# Shaping a minibinder against a DUF3077 domain-containing protein

The surface this binder covers is a largely hydrophobic stretch of helices and neighbouring loops, dotted with polar and charged side chains. It belongs to a DUF3077 domain-containing protein from Gammaproteobacteria.

Target sequence: MDNETPADHGQLGWTVGACTCLEGATKGTRLFRVEPGNCANHAMEQASVLLDSARRASFIGVMDNEPVLVWASHYLSDMAKALMDDAHMGMVKHPSHPH

The binder is a helical miniprotein of 94 residues that meets this surface mainly through its second, third and fourth helices.

Starting design: SADDEANAELARRYEGLRESLRAPLADKSPEEQRRIYAAAEKIYRAAAANIDSPVRRFMQVLIELSERLDDPGVSEDTKEVARDILLRILKALA

A model of the two together, with the target as the first chain:
């Protein structure tokens, strides 16, 4: 146990670049796409960071009567969801076990 | 026209956002700064292109966060959260 190396972040797969977030100027389009090739574990860590910011934004937005922070929590959640969905797609596609 | 005046105001407030980002980004590499400013510019151009689009609301929210940073009447807790959120959104989109 003491001699175990840390897990390789890339062993679970990578982001695919298929998931998008934030609505664009034209109906049915999105402004940003998840960048492909990020380690799925790293993408999940980033999504967790974004959700923590959303959690704090929603709380302070209500307590301090700052509607802009509630809006920010909405956008942060949208981004985090796209990142998690894209990372999950990469994990499912990872050729670690063909059966 | 009313649309032209609305877009002119958006442009002025967007320039304010760019100025507000200078201090928070000062310790980032030139490359990271360029990516963050490019992300903000992409959002701004999309918002300016369609005055009734959801992305316009998104741009206005980013602008409002930046304006809280410079408002002496805003609590330090709100400023800290606004700064953190503004940077995290733009960095994630960069």

Each candidate makes one substitution in the best design so far and is compared with that design. All structures and outcomes come from computational assessment of the interface, and none from experiment.

## 1. L65Y

What happens when L65Y puts a tyrosine into the binder's third helix? The candidate ranks far lower than the starting design. Binder Leu65 rests against target Val68, whereas the tyrosine variant cannot be placed on the target with confidence, so there are no new contacts to interpret. A large ring with a polar tip may be hard to accommodate here. Leucine stays.

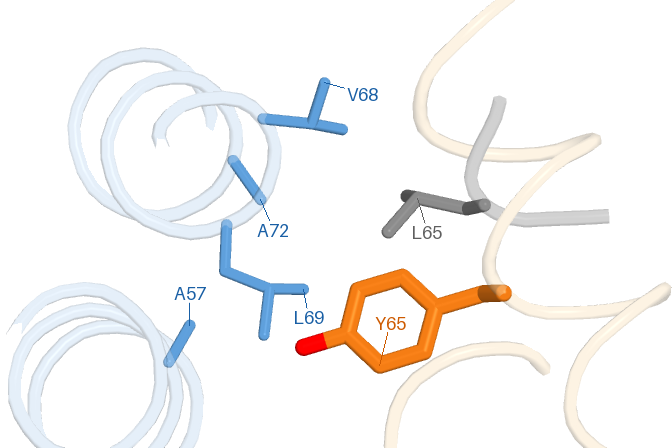
L65Y, with the old side chain in gray, the new one in orange, and target Ala57, Val68, Leu69 and Ala72 in blue. In every panel, a dashed line is a polar contact in that particular model; a bond that most other predictions lack is treated as absent in the text.

## 2. A92V

Does A92V, a small enlargement on the binder's fourth helix, make a difference? It is predicted to be neutral. The alanine only grazes target Leu50 and Met79, and valine settles against both. Adding hydrophobic contact does not necessarily improve a design, and the substitution is not carried forward.

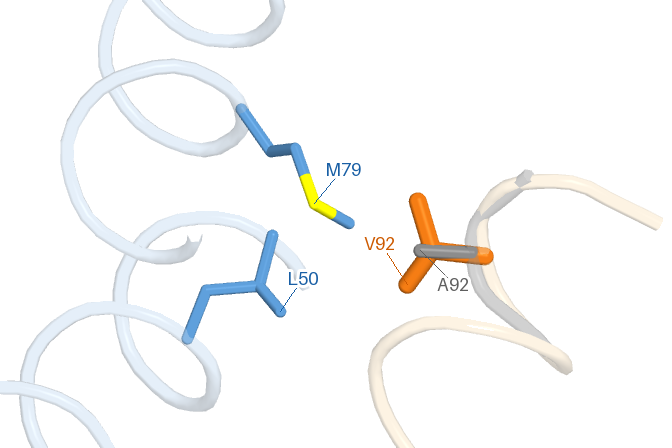
A92V beside target Leu50 and Met79.

## 3. L65F

How does the third helix take L65F, a ring without tyrosine's hydroxyl? The modelled interface deteriorates sharply. Phenylalanine keeps leucine's contact with target Val68 and adds target Leu69, but binder Arg68, Thr78 and Val81 lose their packing against target Val68, Glu66 and Leu69, respectively. Since both aromatic residues fare badly, the bulk of the ring is a likelier cause than the hydroxyl. The binder keeps Leu65.

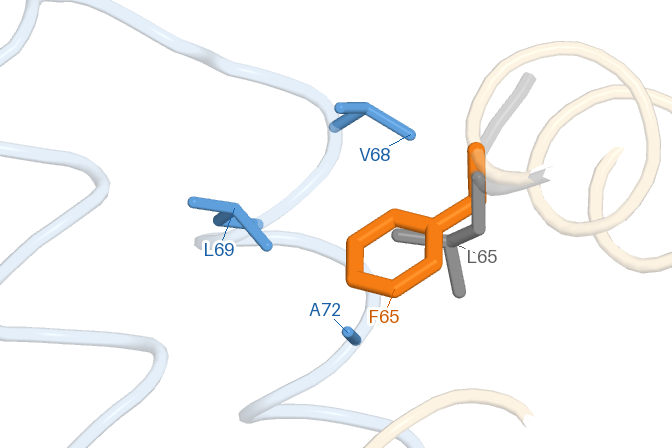
L65F with Val68, Leu69 and Ala72 of the target.

## 4. A46I

What does A46I do on the binder's second helix? It is predicted to be beneficial, and this candidate becomes the best design so far. Both alanine and isoleucine lie against Leu31 in a target loop. Meanwhile, binder Lys42 gives up its hydrogen bond to that leucine's backbone and its contact with target Phe32. The larger hydrophobic side chain may cover the leucine better, though the contacts alone do not explain the gain.

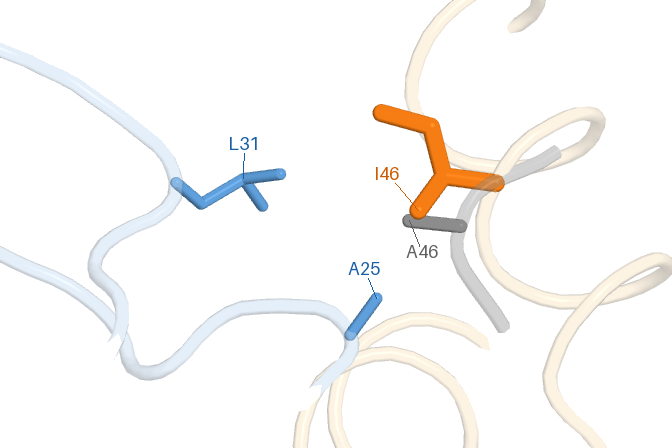
A46I near target Ala25 and Leu31.

## 5. R88N

What follows when R88N trades a long, charged side chain on the fourth helix for a short, neutral one? The candidate ranks higher, and R88N joins A46I in the best design so far.

Binder Arg88 leans on target Val49 and hydrogen-bonds to its backbone and to target Ser53, but it also holds a positive charge close to target Arg56. Asparagine keeps only the bond to the serine, so relief of charge repulsion plausibly outweighs the lost contacts. Elsewhere, binder Val55 meets target Ala25, and binder Ser75 hydrogen-bonds to target Asp64.

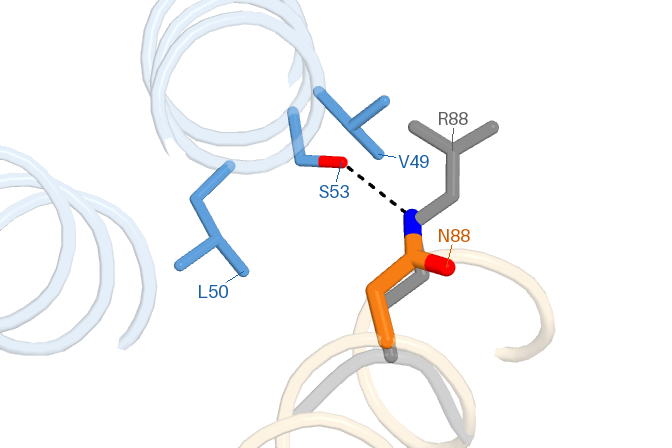
R88N alongside target Val49, Leu50 and Ser53.

## 6. P54T

How does P54T, at the start of the binder's third helix, affect the design? It is predicted to diminish binding greatly. Threonine touches target Glu23 just as proline does. However, binder Ser53 parts from target Ala25 and binder Ile85 from target Ala72, although binder Lys42 regains target Phe32. Proline restricts the backbone and often suits a helix's first turn, so it may help position this part of the binder. It is retained.

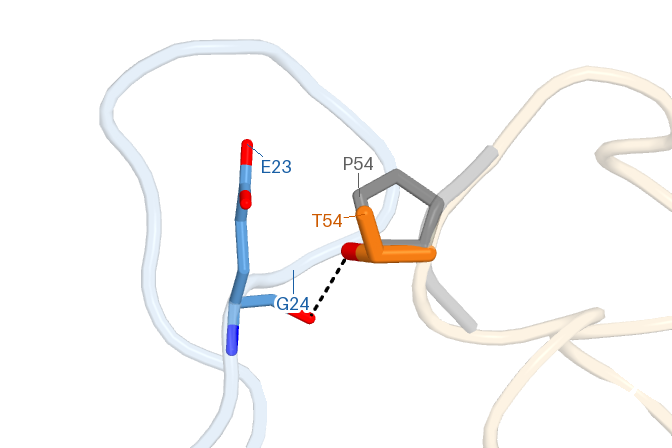
P54T next to target Glu23 and Gly24.

## 7. V61F

What comes of V61F, in the middle of the third helix? This candidate ranks far lower and is set aside. Binder Val61 nestles among target Val68, Trp71 and Tyr75. Phenylalanine contacts all three and reaches target Ala72 too, but binder Phe58 loses touch with target Leu31. Valine probably fills the available space already, so that a ring displaces its neighbours.

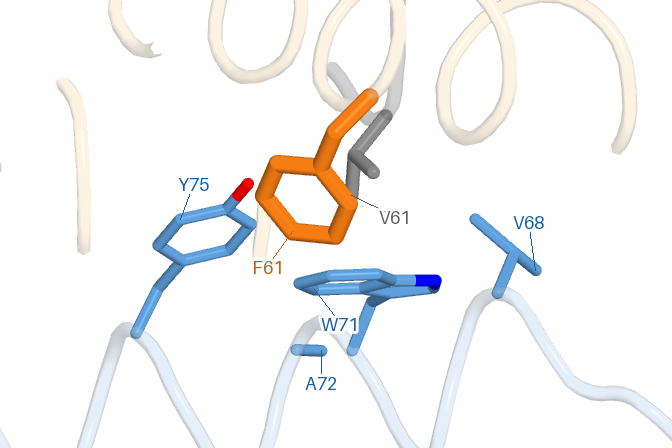
V61F among target Val68, Trp71, Ala72 and Tyr75.

## 8. N50M

Does N50M matter in the loop between the binder's second and third helices? The substitution is predicted to be deleterious. Either side chain contacts target Ala25, but with methionine, binder Ser53 and Val55 lose their respective contacts with target Ala25 and Gly24. Asparagine often stabilizes turns, and it may help this loop follow the target's surface. The binder keeps Asn50.

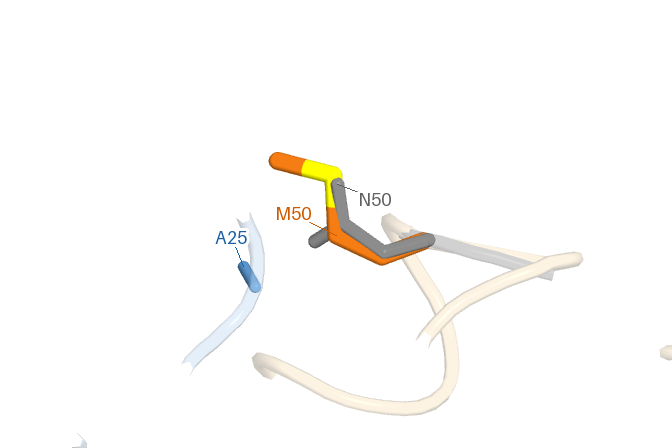
N50M shown with target Ala25.

## 9. V61L

How does V61L fare, adding just one carbon on the third helix? The modelled interface deteriorates, though less severely than with phenylalanine. Leucine likewise adds target Ala72 to valine's three partners, and binder Phe58 again loses target Leu31. Binder Arg57 also comes away from target Trp71. The two enlargements together suggest a site with little spare room, and valine remains.

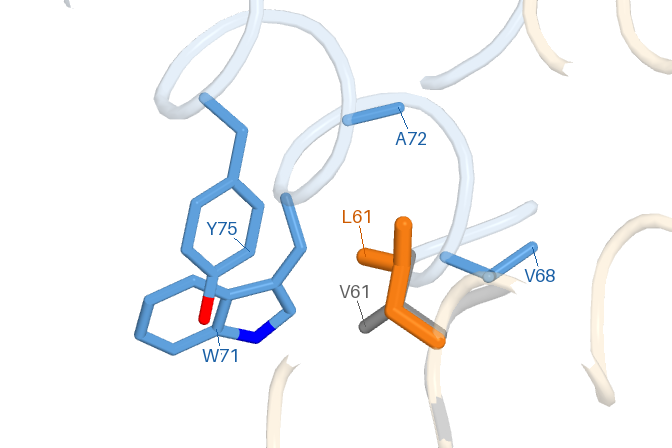
V61L with the target's Val68, Trp71, Ala72 and Tyr75.

## 10. I89W

What is the effect of I89W on the binder's fourth helix? It is predicted to be strongly deleterious, so isoleucine stays. Binder Ile89 sits against target Leu76 and Met79, and tryptophan extends that footprint to target Ala72 and Tyr75. Binder Phe58 gains target Phe32, but binder Val55 leaves target Gly24 and Ala25, and binder Ala92 leaves target Leu50. Such scattered changes suggest that the large ring alters how the whole binder sits.

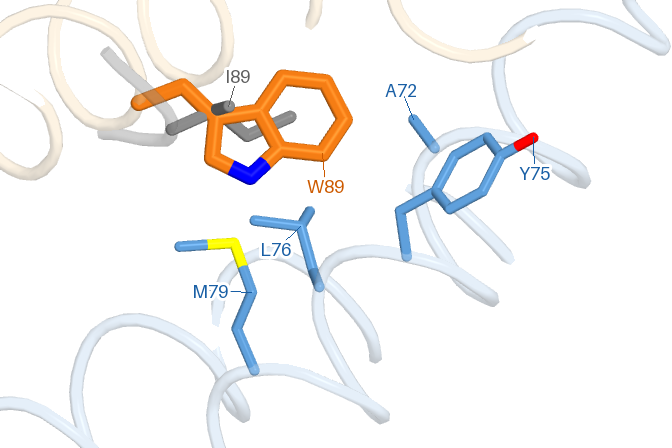
I89W and target residues Ala72, Tyr75, Leu76 and Met79.

## 11. I85A

What happens when I85A trims a side chain on the fourth helix to a methyl group? The substitution is predicted to boost binding, and it is carried forward with A46I and R88N.

Binder Ile85 presses on target Ala57, Ala72 and Leu76, whereas alanine only brushes target Ser53, Ala72 and Leu76. The gains appear around it: binder Leu65 reaches target Ala72, binder Asp77 meets target Ile60, and binder Thr78 meets target Leu69. Removing bulk seems to let the third and fourth helices settle more closely onto the target.

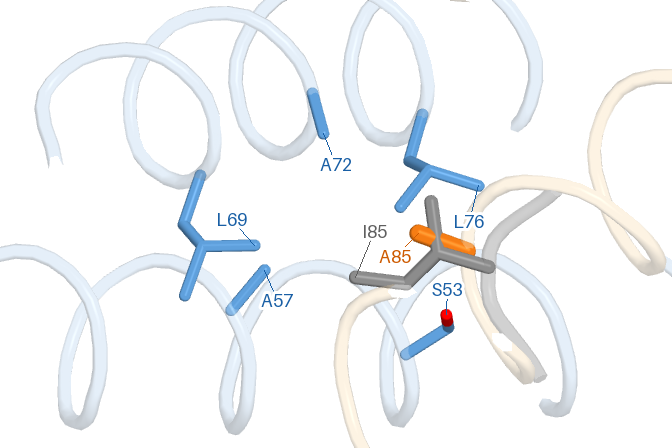
I85A amid target Ser53, Ala57, Leu69, Ala72 and Leu76.

## 12. R35L

Does R35L, which removes a positive charge from the second helix, shift the ranking? The candidate ranks about the same. Neither arginine nor leucine makes a lasting contact with the target, which probably explains why so large a chemical change has so little effect. The best design so far is unchanged.

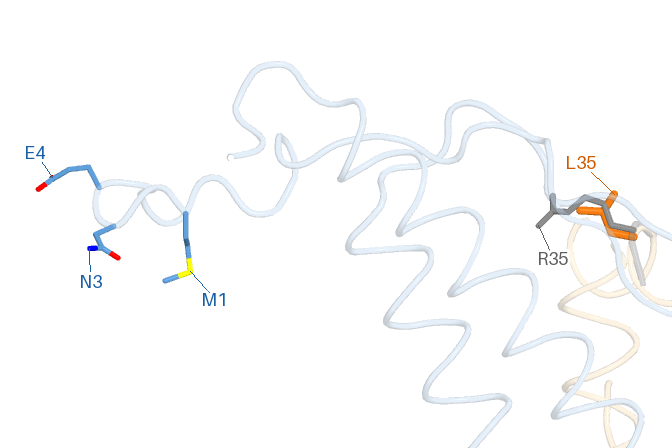
R35L with target Met1, Asn3 and Glu4.

## 13. D77T

What does D77T bring to the beginning of the fourth helix? The modelled interface holds roughly level. Threonine lies against target Ile60 as aspartate does, while binder Thr78 loses its contact with target Leu69. The negative charge appears dispensable here, but removing it offers no clear advantage, and aspartate is kept.

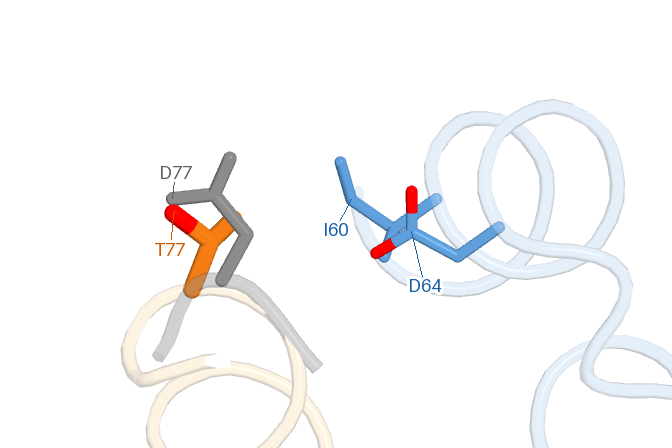
D77T beside target Ile60 and Asp64.

## 14. L65D

How does the design respond to L65D, a smaller, charged residue on the third helix? Predicted binding is greatly diminished. Binder Leu65 now contacts both Val68 and Ala72 of the target, while the aspartate variant yields no reliable arrangement of the complex. Burying a carboxylate against nonpolar side chains is likely to be costly. Taken with the aromatic variants, this suggests that both shape and hydrophobicity matter, and leucine stays.

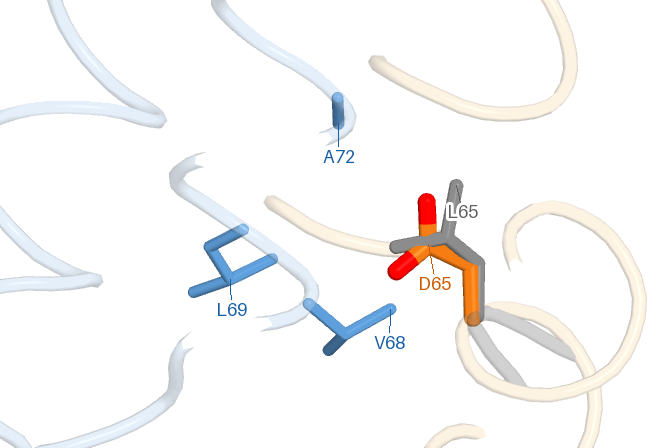
L65D drawn on the earlier design's pose, with target Val68, Leu69 and Ala72.

## 15. A85L

Where does A85L rank, with a fourth-helix side chain that branches differently from the original isoleucine? It ranks far lower than the best design so far. In place of alanine's light touches, leucine bears on target Ser53 and Ala57. Binder Arg68 regains target Val68, but all three contacts that arrived with I85A disappear. Both larger residues appear to prop the surfaces apart, and alanine is retained.

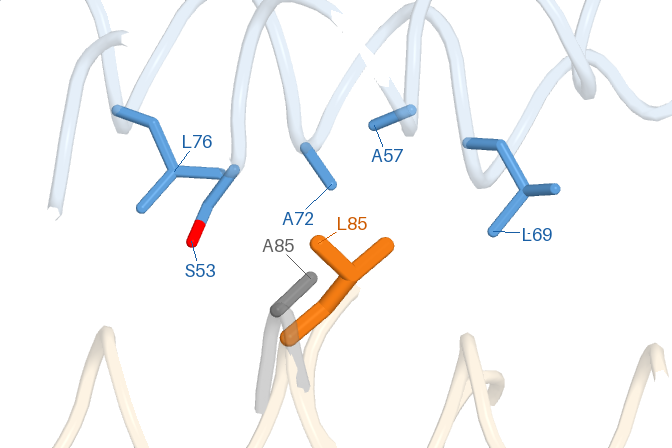
A85L among the target's Ser53, Ala57, Leu69, Ala72 and Leu76.

## 16. E64Q

What changes when E64Q turns an acid on the third helix into an amide? The substitution is predicted to be neutral and is not adopted. Glutamate and glutamine have nearly the same shape, and both rest on target Val68. That contact probably depends on their shared carbon stem more than on charge.

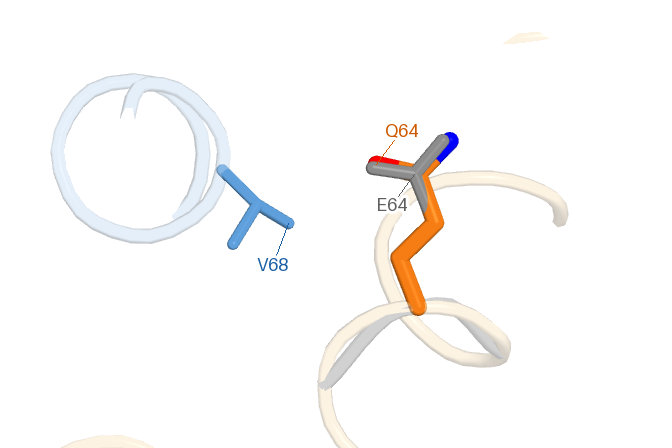
E64Q next to target Val68.

## 17. E32V

Does E32V, early in the binder's second helix, alter predicted binding? The ranking hardly moves. Neither glutamate nor valine engages the target consistently, so the added hydrophobic surface presumably has nothing to cover. Glutamate stays.

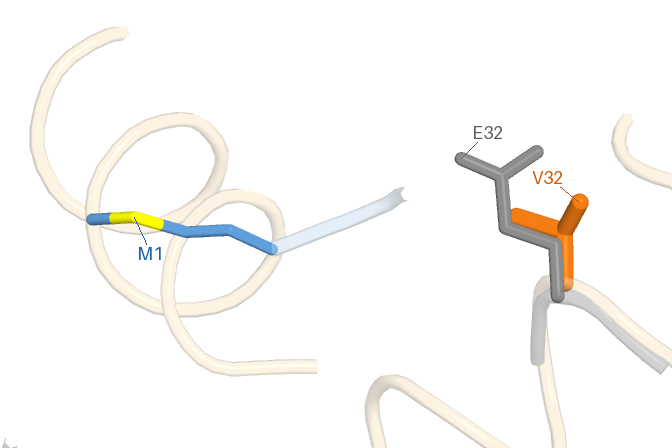
E32V shown with target Met1.

## The final design and what the target wants

The best design overall is candidate 11, which carries A46I/I85A/R88N. It ranks far higher than the starting design, and its interface is predicted with confidence.

Final design: SADDEANAELARRYEGLRESLRAPLADKSPEEQRRIYAAAEKIYRIAAANIDSPVRRFMQVLIELSERLDDPGVSEDTKEVARDALLNILKALA

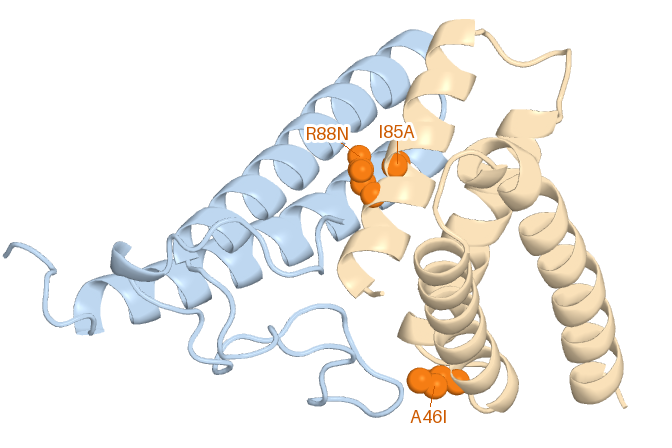
The whole final complex, with the target in pale blue, the binder in pale orange and the side chains of A46I/I85A/R88N as orange spheres.

The predictions favor a hydrophobic centre with closely matched side-chain sizes. On the binder's third helix, Phe58 covers target Leu22, Leu31 and Tyr75, a compact Val61 fits among target Val68, Trp71 and Tyr75, and an aliphatic Leu65 meets target Val68 and Ala72. On the binder's fourth helix, Val81, Ile89 and Leu93 supply much of the packing, while position 85 does best with a small alanine. Isoleucine is preferred to alanine at binder position 46, although it is not among the final model's main contacts.

Around this centre, the favored design offers complementary polar groups. Binder Arg68 and Asp84 form salt bridges with target Glu66 and Arg56, respectively, and binder Ser75 and Thr78 hydrogen-bond to target Asp64. The binder's neutral Asn88 bonds to target Ser53 without bringing a like charge near target Arg56. Beside the target loop from Glu23 to Ala25, the predictions favor keeping binder Asn50 and Pro54, perhaps for the backbone shape they support.

The predictions argue against aromatic rings at binder positions 61, 65 and 89, leucine at 61 or 85, and aspartate at 65. On this surface, a larger side chain often gains contacts of its own while other residues lose theirs, so a substitution is best judged by how the entire interface fits afterwards.